Substitutions in a nanobody designed against Halomonas NapD

The target was the chaperone NapD from Halomonas, and the binder was a nanobody (VHH) of 112 residues. All structures here are computed, and every verdict on binding is a prediction from a modeled interface, not a measurement. Residues are numbered sequentially along each chain, not by an antibody scheme.

Target sequence: MSDQLLHIISFIVHARPEALKQTAEWITQHSIGEVMGEDAAGKLVVVAEHTDEQQLLALMDHVREQPGVIDAAFVYHEVVDALTADEPHVQEGEQ

Starting design: EVQLVESGGGLVQAGGSLRLSCVASGIDIDGHWMAWYRQPPGNERDWVATISGDKTKYADSVKGRFTVSRDNAKNTLYLQMNSLEPEDTATYYCWDLLNNIWGQGTLVTVSS

Modelled complex:
Amino acid sequence: MSDQLLHIISFIVHARPEALKQTAEWITQHSIGEVMGEDAAGKLVVVAEHTDEQQLLALMDHVREQPGVIDAAFVYHEVVDALTADEPHVQEGEQ
Amino acid sequence: EVQLVESGGGLVQAGGSLRLSCVASGIDIDGHWMAWYRQPPGNERDWVATISGDKTKYADSVKGRFTVSRDNAKNTLYLQMNSLEPEDTATYYCWDLLNNIWGQGTLVTVSS
């Protein structure tokens, strides 16, 4: 019952230079996702998490619809046990 | 049919409190990535708060004053607004990310 999986994704947003700041603000303000930074090519690196993968896919679709966004592509997808994330003693004691 | 309906708006004096409700029908909102937005008169729509599962995030302008919460049994999202200021005057909307559905809004007017 309480064995929900937490999905953690990172994706890269490719956007026109003039849209990059607006897109980063949208992600930061309208979602629980984090913009980790821009690389030299003008791409945004975004990290987001949710227990329902469909919510994350919908986030990426919304980002692709933002004005000036060319694409949003997965970089990494990790799945962890949500219960383990809530028990830091076990997680912090392991290496 | 999926629908979100906001209520609880009205006129309140500065320093007062108000609780907005967003009742969902046609979907179960448990765990959904949902948000509150507001549109001040003559201005762009601004993000206010987001809830996803048990995690919440707030705009700097409302932190410590507003609290978003969810009652799954009533399929309802709430926004508790305390220490209201005239700049909080706006039409408030709730939004469900997965279905891309907005409510029709509820007007909050804060008088000085």

The starting design lay across two target helices, one carrying Thr28 to His30 and the other Gln54 to His62, and reached a strand at Glu49 and His50 and a loop at Ile32. In CDR1, the backbones of Gly31 and Trp33 formed hydrogen bonds with target His50 and Gln55, respectively, while the tryptophan ring spread over the surrounding surface.

In CDR2, Thr50 and Ser52 rested on target Ile32. Ser52 also hydrogen-bonded to target His50, Lys55 formed a salt bridge with target Glu49, and Lys57 bonded to the backbone of target Thr28. In CDR3, Trp95, Leu97 and Asn100 gathered around target His62, with Leu98 against target Gln54. Framework residues Tyr37 and Trp47 met target His30 and Gln29.

Each design below changed one binder residue in the current lead, initially the starting design, and was compared with that lead.

Design 1. The CDR2 substitution p.Ser52Ile was disfavored by the calculation. Serine had touched target Ile32 and formed a hydrogen bond with target His50. With isoleucine, the model could not place the nanobody reliably. Pairing two isoleucines might seem attractive, but the new side chain was bulkier and lacked a hydroxyl, and either difference could have mattered. The starting design remained the lead.

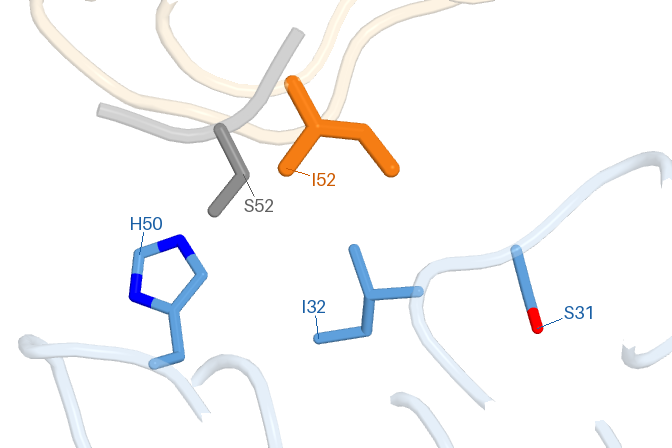
Close-up of p.Ser52Ile near target Ser31, Ile32 and His50, with the old side chain in gray, the new one in orange and target residues in blue. These views use one predicted model apiece and draw its polar contacts as dashes; the text goes by what most predictions agree on, which may be fewer bonds.

Design 2. With p.Lys57Arg, also in CDR2, the design came out ahead in the prediction. Arginine kept the hydrogen bond that lysine had made to the backbone of target Thr28, and added packing against target Thr28 and Ile32. Its flat guanidinium group retains the positive charge while offering a broader contact surface, which may explain the gain. Elsewhere, binder Thr50 gained contact with target His30, and binder Ser52 lost its bond to target His50. This design became the current lead.

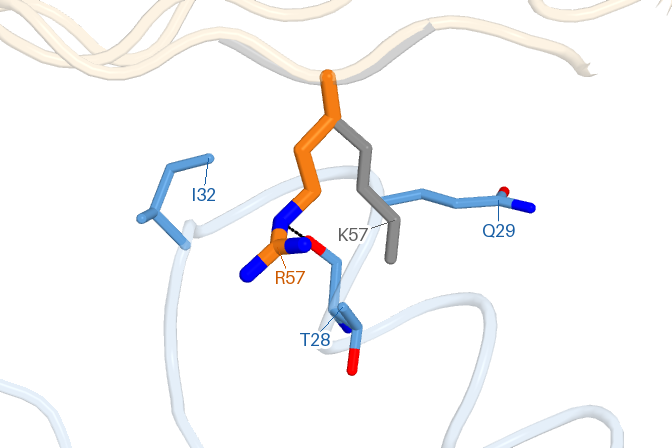
The p.Lys57Arg site with target Thr28, Gln29 and Ile32, the old binder laid onto the new pose.

Design 3. In CDR3, p.Leu98Tyr was predicted to be severely damaging. In the current lead, leucine lay against target Gln54 and Gln55, whose side chains offer short nonpolar stretches beneath their amide tips. The tyrosine variant had no dependable docking arrangement. A long, rigid ring may have been hard to seat against this part of the helix, and leucine was retained.

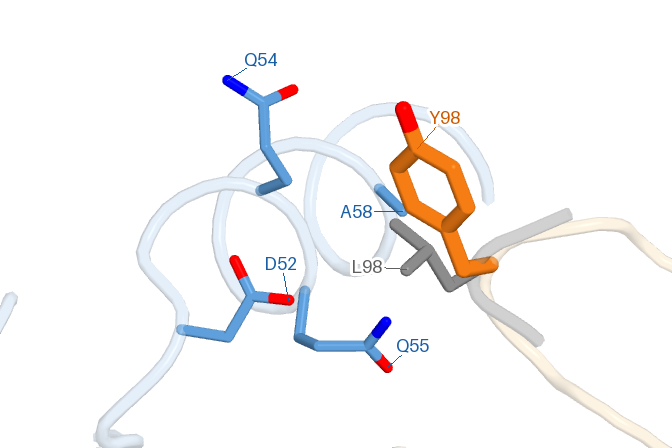
Binder p.Leu98Tyr beside target Asp52, Gln54, Gln55 and Ala58.

Design 4. The neighboring CDR3 substitution p.Leu97Ile came out far behind in the prediction. Leucine had packed against target His30, Ala58 and His62, and its backbone had hydrogen-bonded to His62. No trustworthy complex emerged with isoleucine. The two residues are isomers, but isoleucine branches at the beta carbon, next to the backbone, so the loss probably reflected shape more than hydrophobicity.

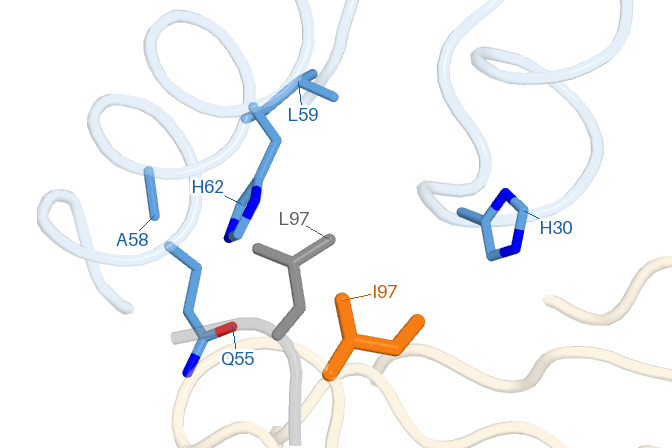
Position 97 in p.Leu97Ile, shown with target His30, Gln55, Ala58, Leu59 and His62.

Design 5. The calculation strongly disfavored p.Ile-free CDR1 variant p.His32Thr. The binder's histidine had rested on target Gln55, and after its replacement the binding orientation was uncertain. Threonine is shorter and has no flat ring to lay against a glutamine. Histidine may also have helped shape the loop between binder residues 31 and 33, both of which bonded to the target through their backbones.

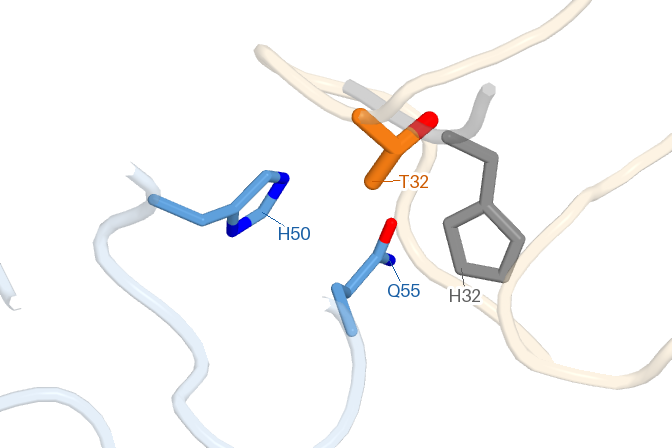
Close-up of binder p.His32Thr with target His50 and Gln55.

Design 6. For p.Trp95Gly in CDR3, the predicted damage was large. Tryptophan had contacted target His30 and His62, spanning the two helices, whereas the glycine variant could not be positioned with confidence. Removing the whole side chain presumably took away that bridge, and glycine may also have made the base of the loop more flexible.

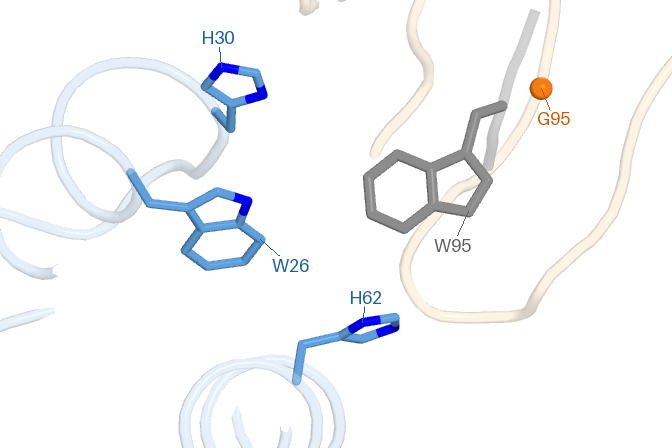
The p.Trp95Gly substitution next to target Trp26, His30 and His62.

Design 7. Back in CDR2, p.Arg57Met came out behind in the prediction. Arginine had bonded to the backbone of target Thr28 and packed on target Thr28 and Ile32. With methionine, the pose was left in doubt. Methionine is long and flexible but, unlike lysine and arginine, has neither a charge nor a side-chain hydrogen bond donor, suggesting that the polar tip mattered here. Arginine stayed.

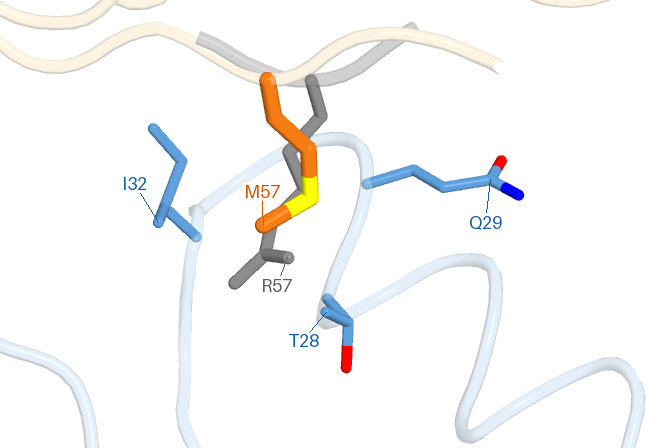
Binder p.Arg57Met alongside target Thr28, Gln29 and Ile32.

Design 8. The CDR3 substitution p.Asn100Leu was heavily disfavored by the calculation. Asparagine had simply leaned on target His62, and the leucine variant gave no convincing placement. That modest contact does not explain so large a loss. The amide may have supported the turn of the loop or suited a partly solvent-exposed position.

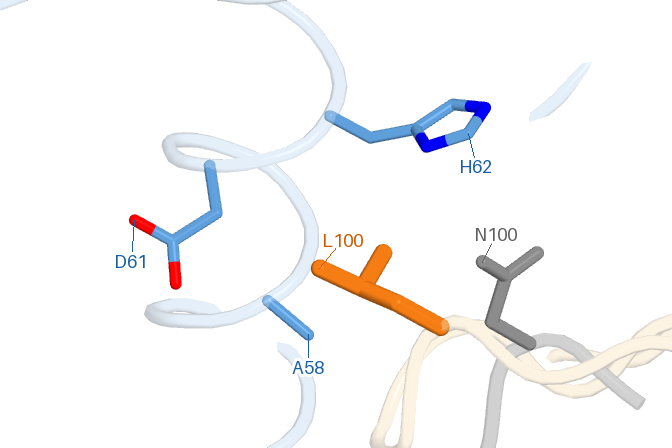
View of p.Asn100Leu with target Ala58, Asp61 and His62.

Design 9. Making p.Thr50Leu in CDR2 was predicted to be highly damaging. In the current lead, the binder's threonine hydrogen-bonded to the backbone of target Gln29 and packed against target Gln29 and His30. The model did not settle on a credible complex with leucine. A backbone carbonyl near the end of a helix often needs a donor, and leucine offered only additional hydrocarbon.

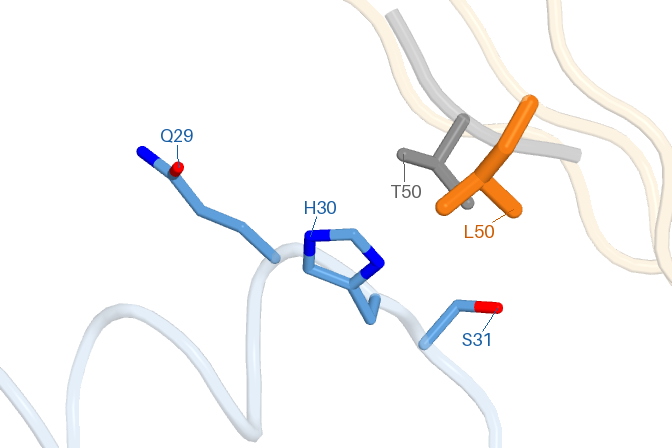
Binder p.Thr50Leu opposite target Gln29, His30 and Ser31.

Design 10. With p.Leu98Ile in CDR3, the design fell far behind in the prediction. Leucine's packing on target Gln54 and Gln55 gave way to an unreliable pose. Since both a larger aromatic residue and an isomer had now fared badly here, the position appeared to depend on leucine's particular shape.

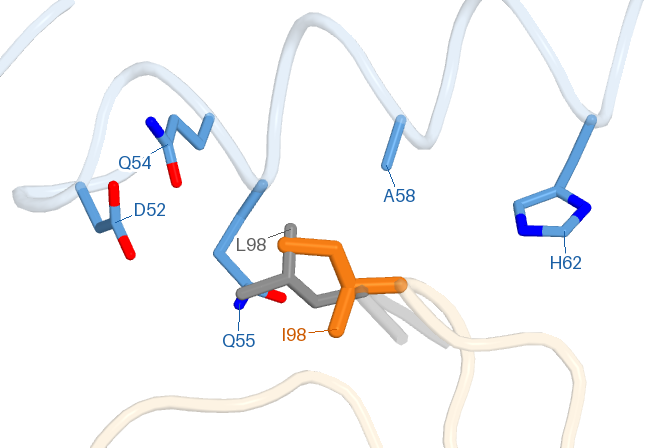
The p.Leu98Ile site among target Asp52, Gln54, Gln55, Ala58 and His62.

Design 11. The calculation also strongly disfavored p.Thr50Ile in CDR2. Isoleucine preserved threonine's beta branch but could not supply a hydroxyl to the backbone of target Gln29, and the docking was again uncertain. Branching alone was therefore insufficient. Together with the leucine result, this pointed to a need for the hydroxyl, for small size, or for both.

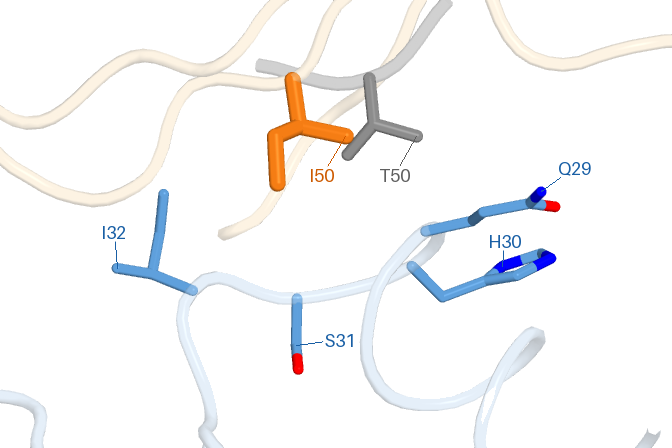
Close-up of binder p.Thr50Ile with target Gln29, His30, Ser31 and Ile32.

Design 12. In CDR3, p.Trp95Ser was predicted to do major damage. Serine is much too short to cover target His30 and His62 as tryptophan had, and no well-defined binding mode was found. It is less flexible than glycine, so added loop freedom was unlikely to be the whole reason for the earlier loss at this position.

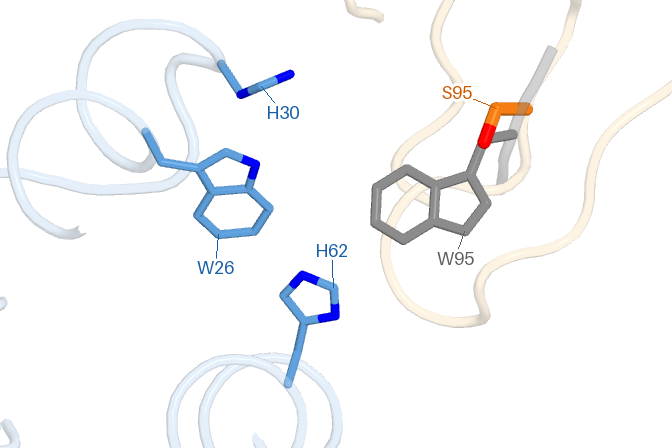
Position 95 in p.Trp95Ser, drawn with target Trp26, His30 and His62.

Design 13. The substitution p.Trp95Leu, at the same CDR3 position, came out far behind in the prediction. Leucine supplied some nonpolar bulk in place of the ring that had met target His30 and His62, yet the nanobody's placement remained doubtful. All the replacements tried here were smaller and nonaromatic, suggesting that the histidines were best served by a broad, flat partner.

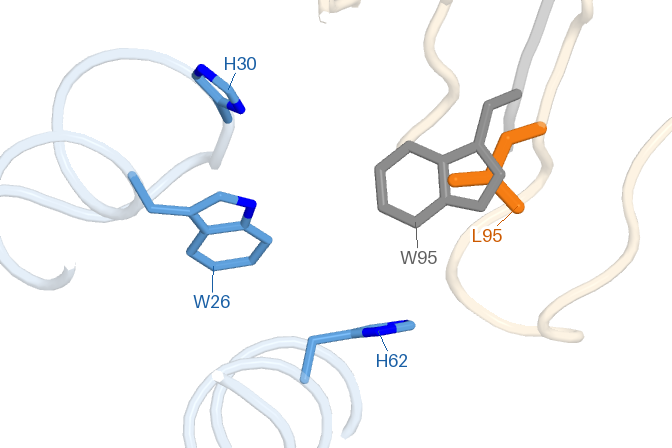
Binder p.Trp95Leu facing target Trp26, His30 and His62.

Design 14. In CDR1, p.Gly31Tyr was disfavored by the calculation. The backbone hydrogen bond to target His50 survived, but the ring added no packing of its own. Binder Arg57 gained contact with target Ser31, while binder Trp33 lost its packing there, and binder Ser52 and Lys55 both came away from target Ile32. Accommodating tyrosine seemed to shift the loops for little return, so glycine was kept.

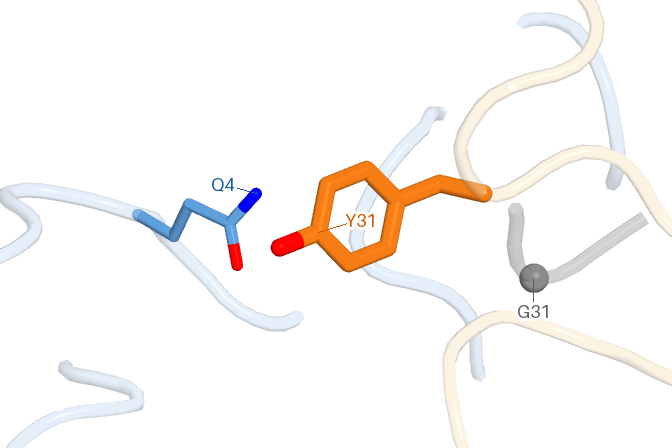
The p.Gly31Tyr substitution shown with target Gln4.

Design 15. Repeated in the lead containing Arg57, the CDR2 substitution p.Ser52Ile was predicted to be severely damaging. Here serine only packed on target Ile32, and isoleucine again left the complex poorly defined. Because the hydrogen bond to target His50 was already absent, its loss could not account for this result. Limited room was an explanation that fit both backgrounds.

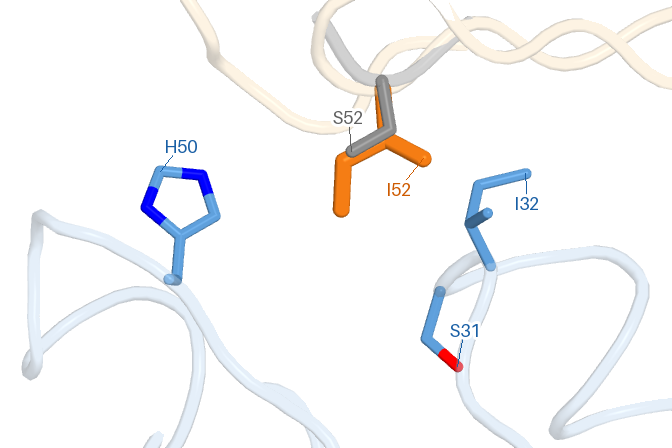
Binder p.Ser52Ile with target Ser31, Ile32 and His50, the variant laid onto the earlier design's pose.

Design 16. The CDR1 substitution p.Trp33Ile was strongly favored by the calculation. Tryptophan had bonded to the backbone of target Ser31 and packed on target Ser31, His50, Gln55, Leu56 and Leu59. Isoleucine kept only the packing on His50 and Gln55, along with the bond from its own backbone to Gln55.

Binder Leu97 now reached target Leu59, while binder Tyr37 lost its packing on target His30. The contacts alone do not explain the size of the gain, but the smaller side chain may have relieved crowding and let CDR3 settle against the helix. This design became the current lead, carrying Ile33 and Arg57.

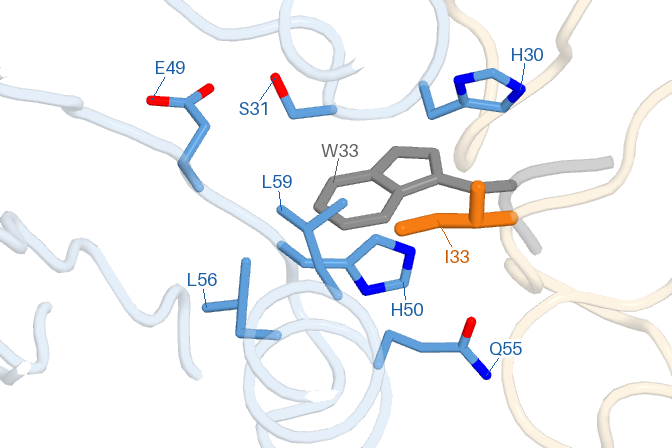
Close-up of p.Trp33Ile with target His30, Ser31, Glu49, His50, Gln55, Leu56 and Leu59.

Design 17. With p.Ile33Val in CDR1, the design came out behind in the prediction. Valine preserved the backbone hydrogen bond to target Gln55 but lost the packing on target His50 and Gln55. Binder Leu98 also lost touch with target Gln55. One carbon shorter than isoleucine, valine apparently underfilled a space that tryptophan may have overfilled. Isoleucine was retained.

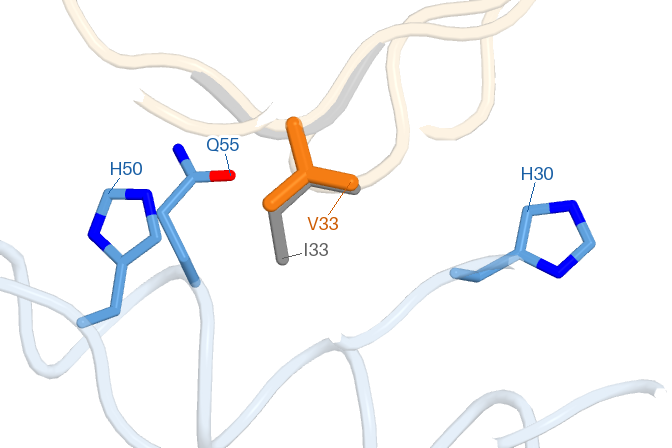
Binder p.Ile33Val near target His30, His50 and Gln55.

Design 18. In CDR3, p.Leu97Phe was predicted to be highly damaging. Leucine had packed on target Ala58, Leu59 and His62. Phenylalanine kept the packing and backbone hydrogen bond with His62 and touched target His30, but gave up Ala58 and Leu59. The ring seemed unable to fit the nonpolar patch on the helix. As with isoleucine earlier, being hydrophobic was not enough to replace leucine.

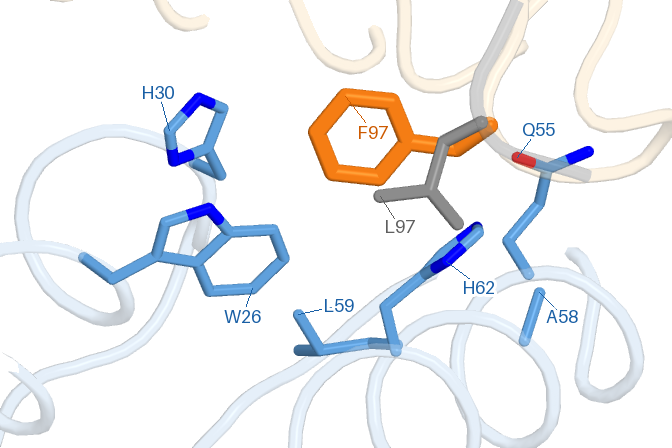
The p.Leu97Phe site with target Trp26, His30, Gln55, Ala58, Leu59 and His62.

The best design overall was design 16, combining p.Lys57Arg and p.Trp33Ile. It came out far ahead of the starting design in the prediction, and its interface was modeled with confidence. In that complex, binder Arg57 bonded to the backbones of target Thr28 and Gly33, and binder Tyr37 hydrogen-bonded to target His30.

Final design: EVQLVESGGGLVQAGGSLRLSCVASGIDIDGHIMAWYRQPPGNERDWVATISGDKTRYADSVKGRFTVSRDNAKNTLYLQMNSLEPEDTATYYCWDLLNNIWGQGTLVTVSS

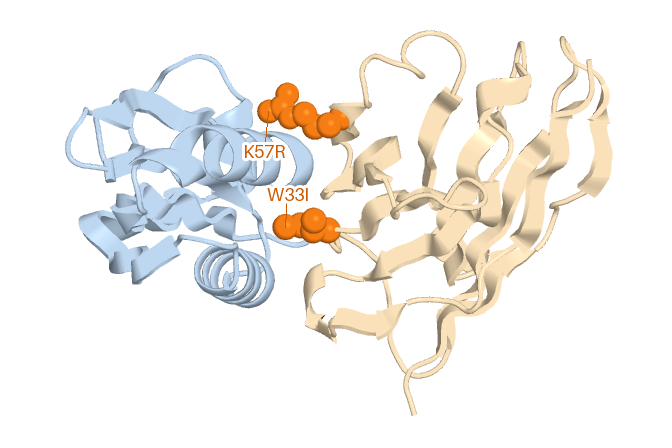
The whole final complex, with the target in pale blue, the binder in pale orange and the side chains that differ from the start as orange spheres.

Against this face of NapD, the predictions favor closely fitted side chains over added bulk. At binder position 33, they favor a medium aliphatic residue against target His50 and Gln55, with isoleucine ahead of both tryptophan and valine. In CDR3, they favor the broad ring of Trp95 across target His30 and His62, Leu97 on target Ala58, Leu59 and His62, and Leu98 on target Gln54 and Gln55.

Along the target stretch from Thr28 to Gly33, the predictions favor polar partners: a long, charged donor at binder position 57, preferably arginine, and small hydroxyl-bearing residues at 50 and 52. They also favor keeping binder Gly31, His32 and Asn100. The salt bridge from binder Lys55 to target Glu49 was present in both the starting and final designs, but its contribution was never tested.

The changes predicted to be harmful, and so to avoid, are hydrophobic replacements at binder positions 50, 52, 57 and 100, a smaller nonaromatic residue at 95, a large ring at 31, and isoleucine or an aromatic residue in place of either CDR3 leucine.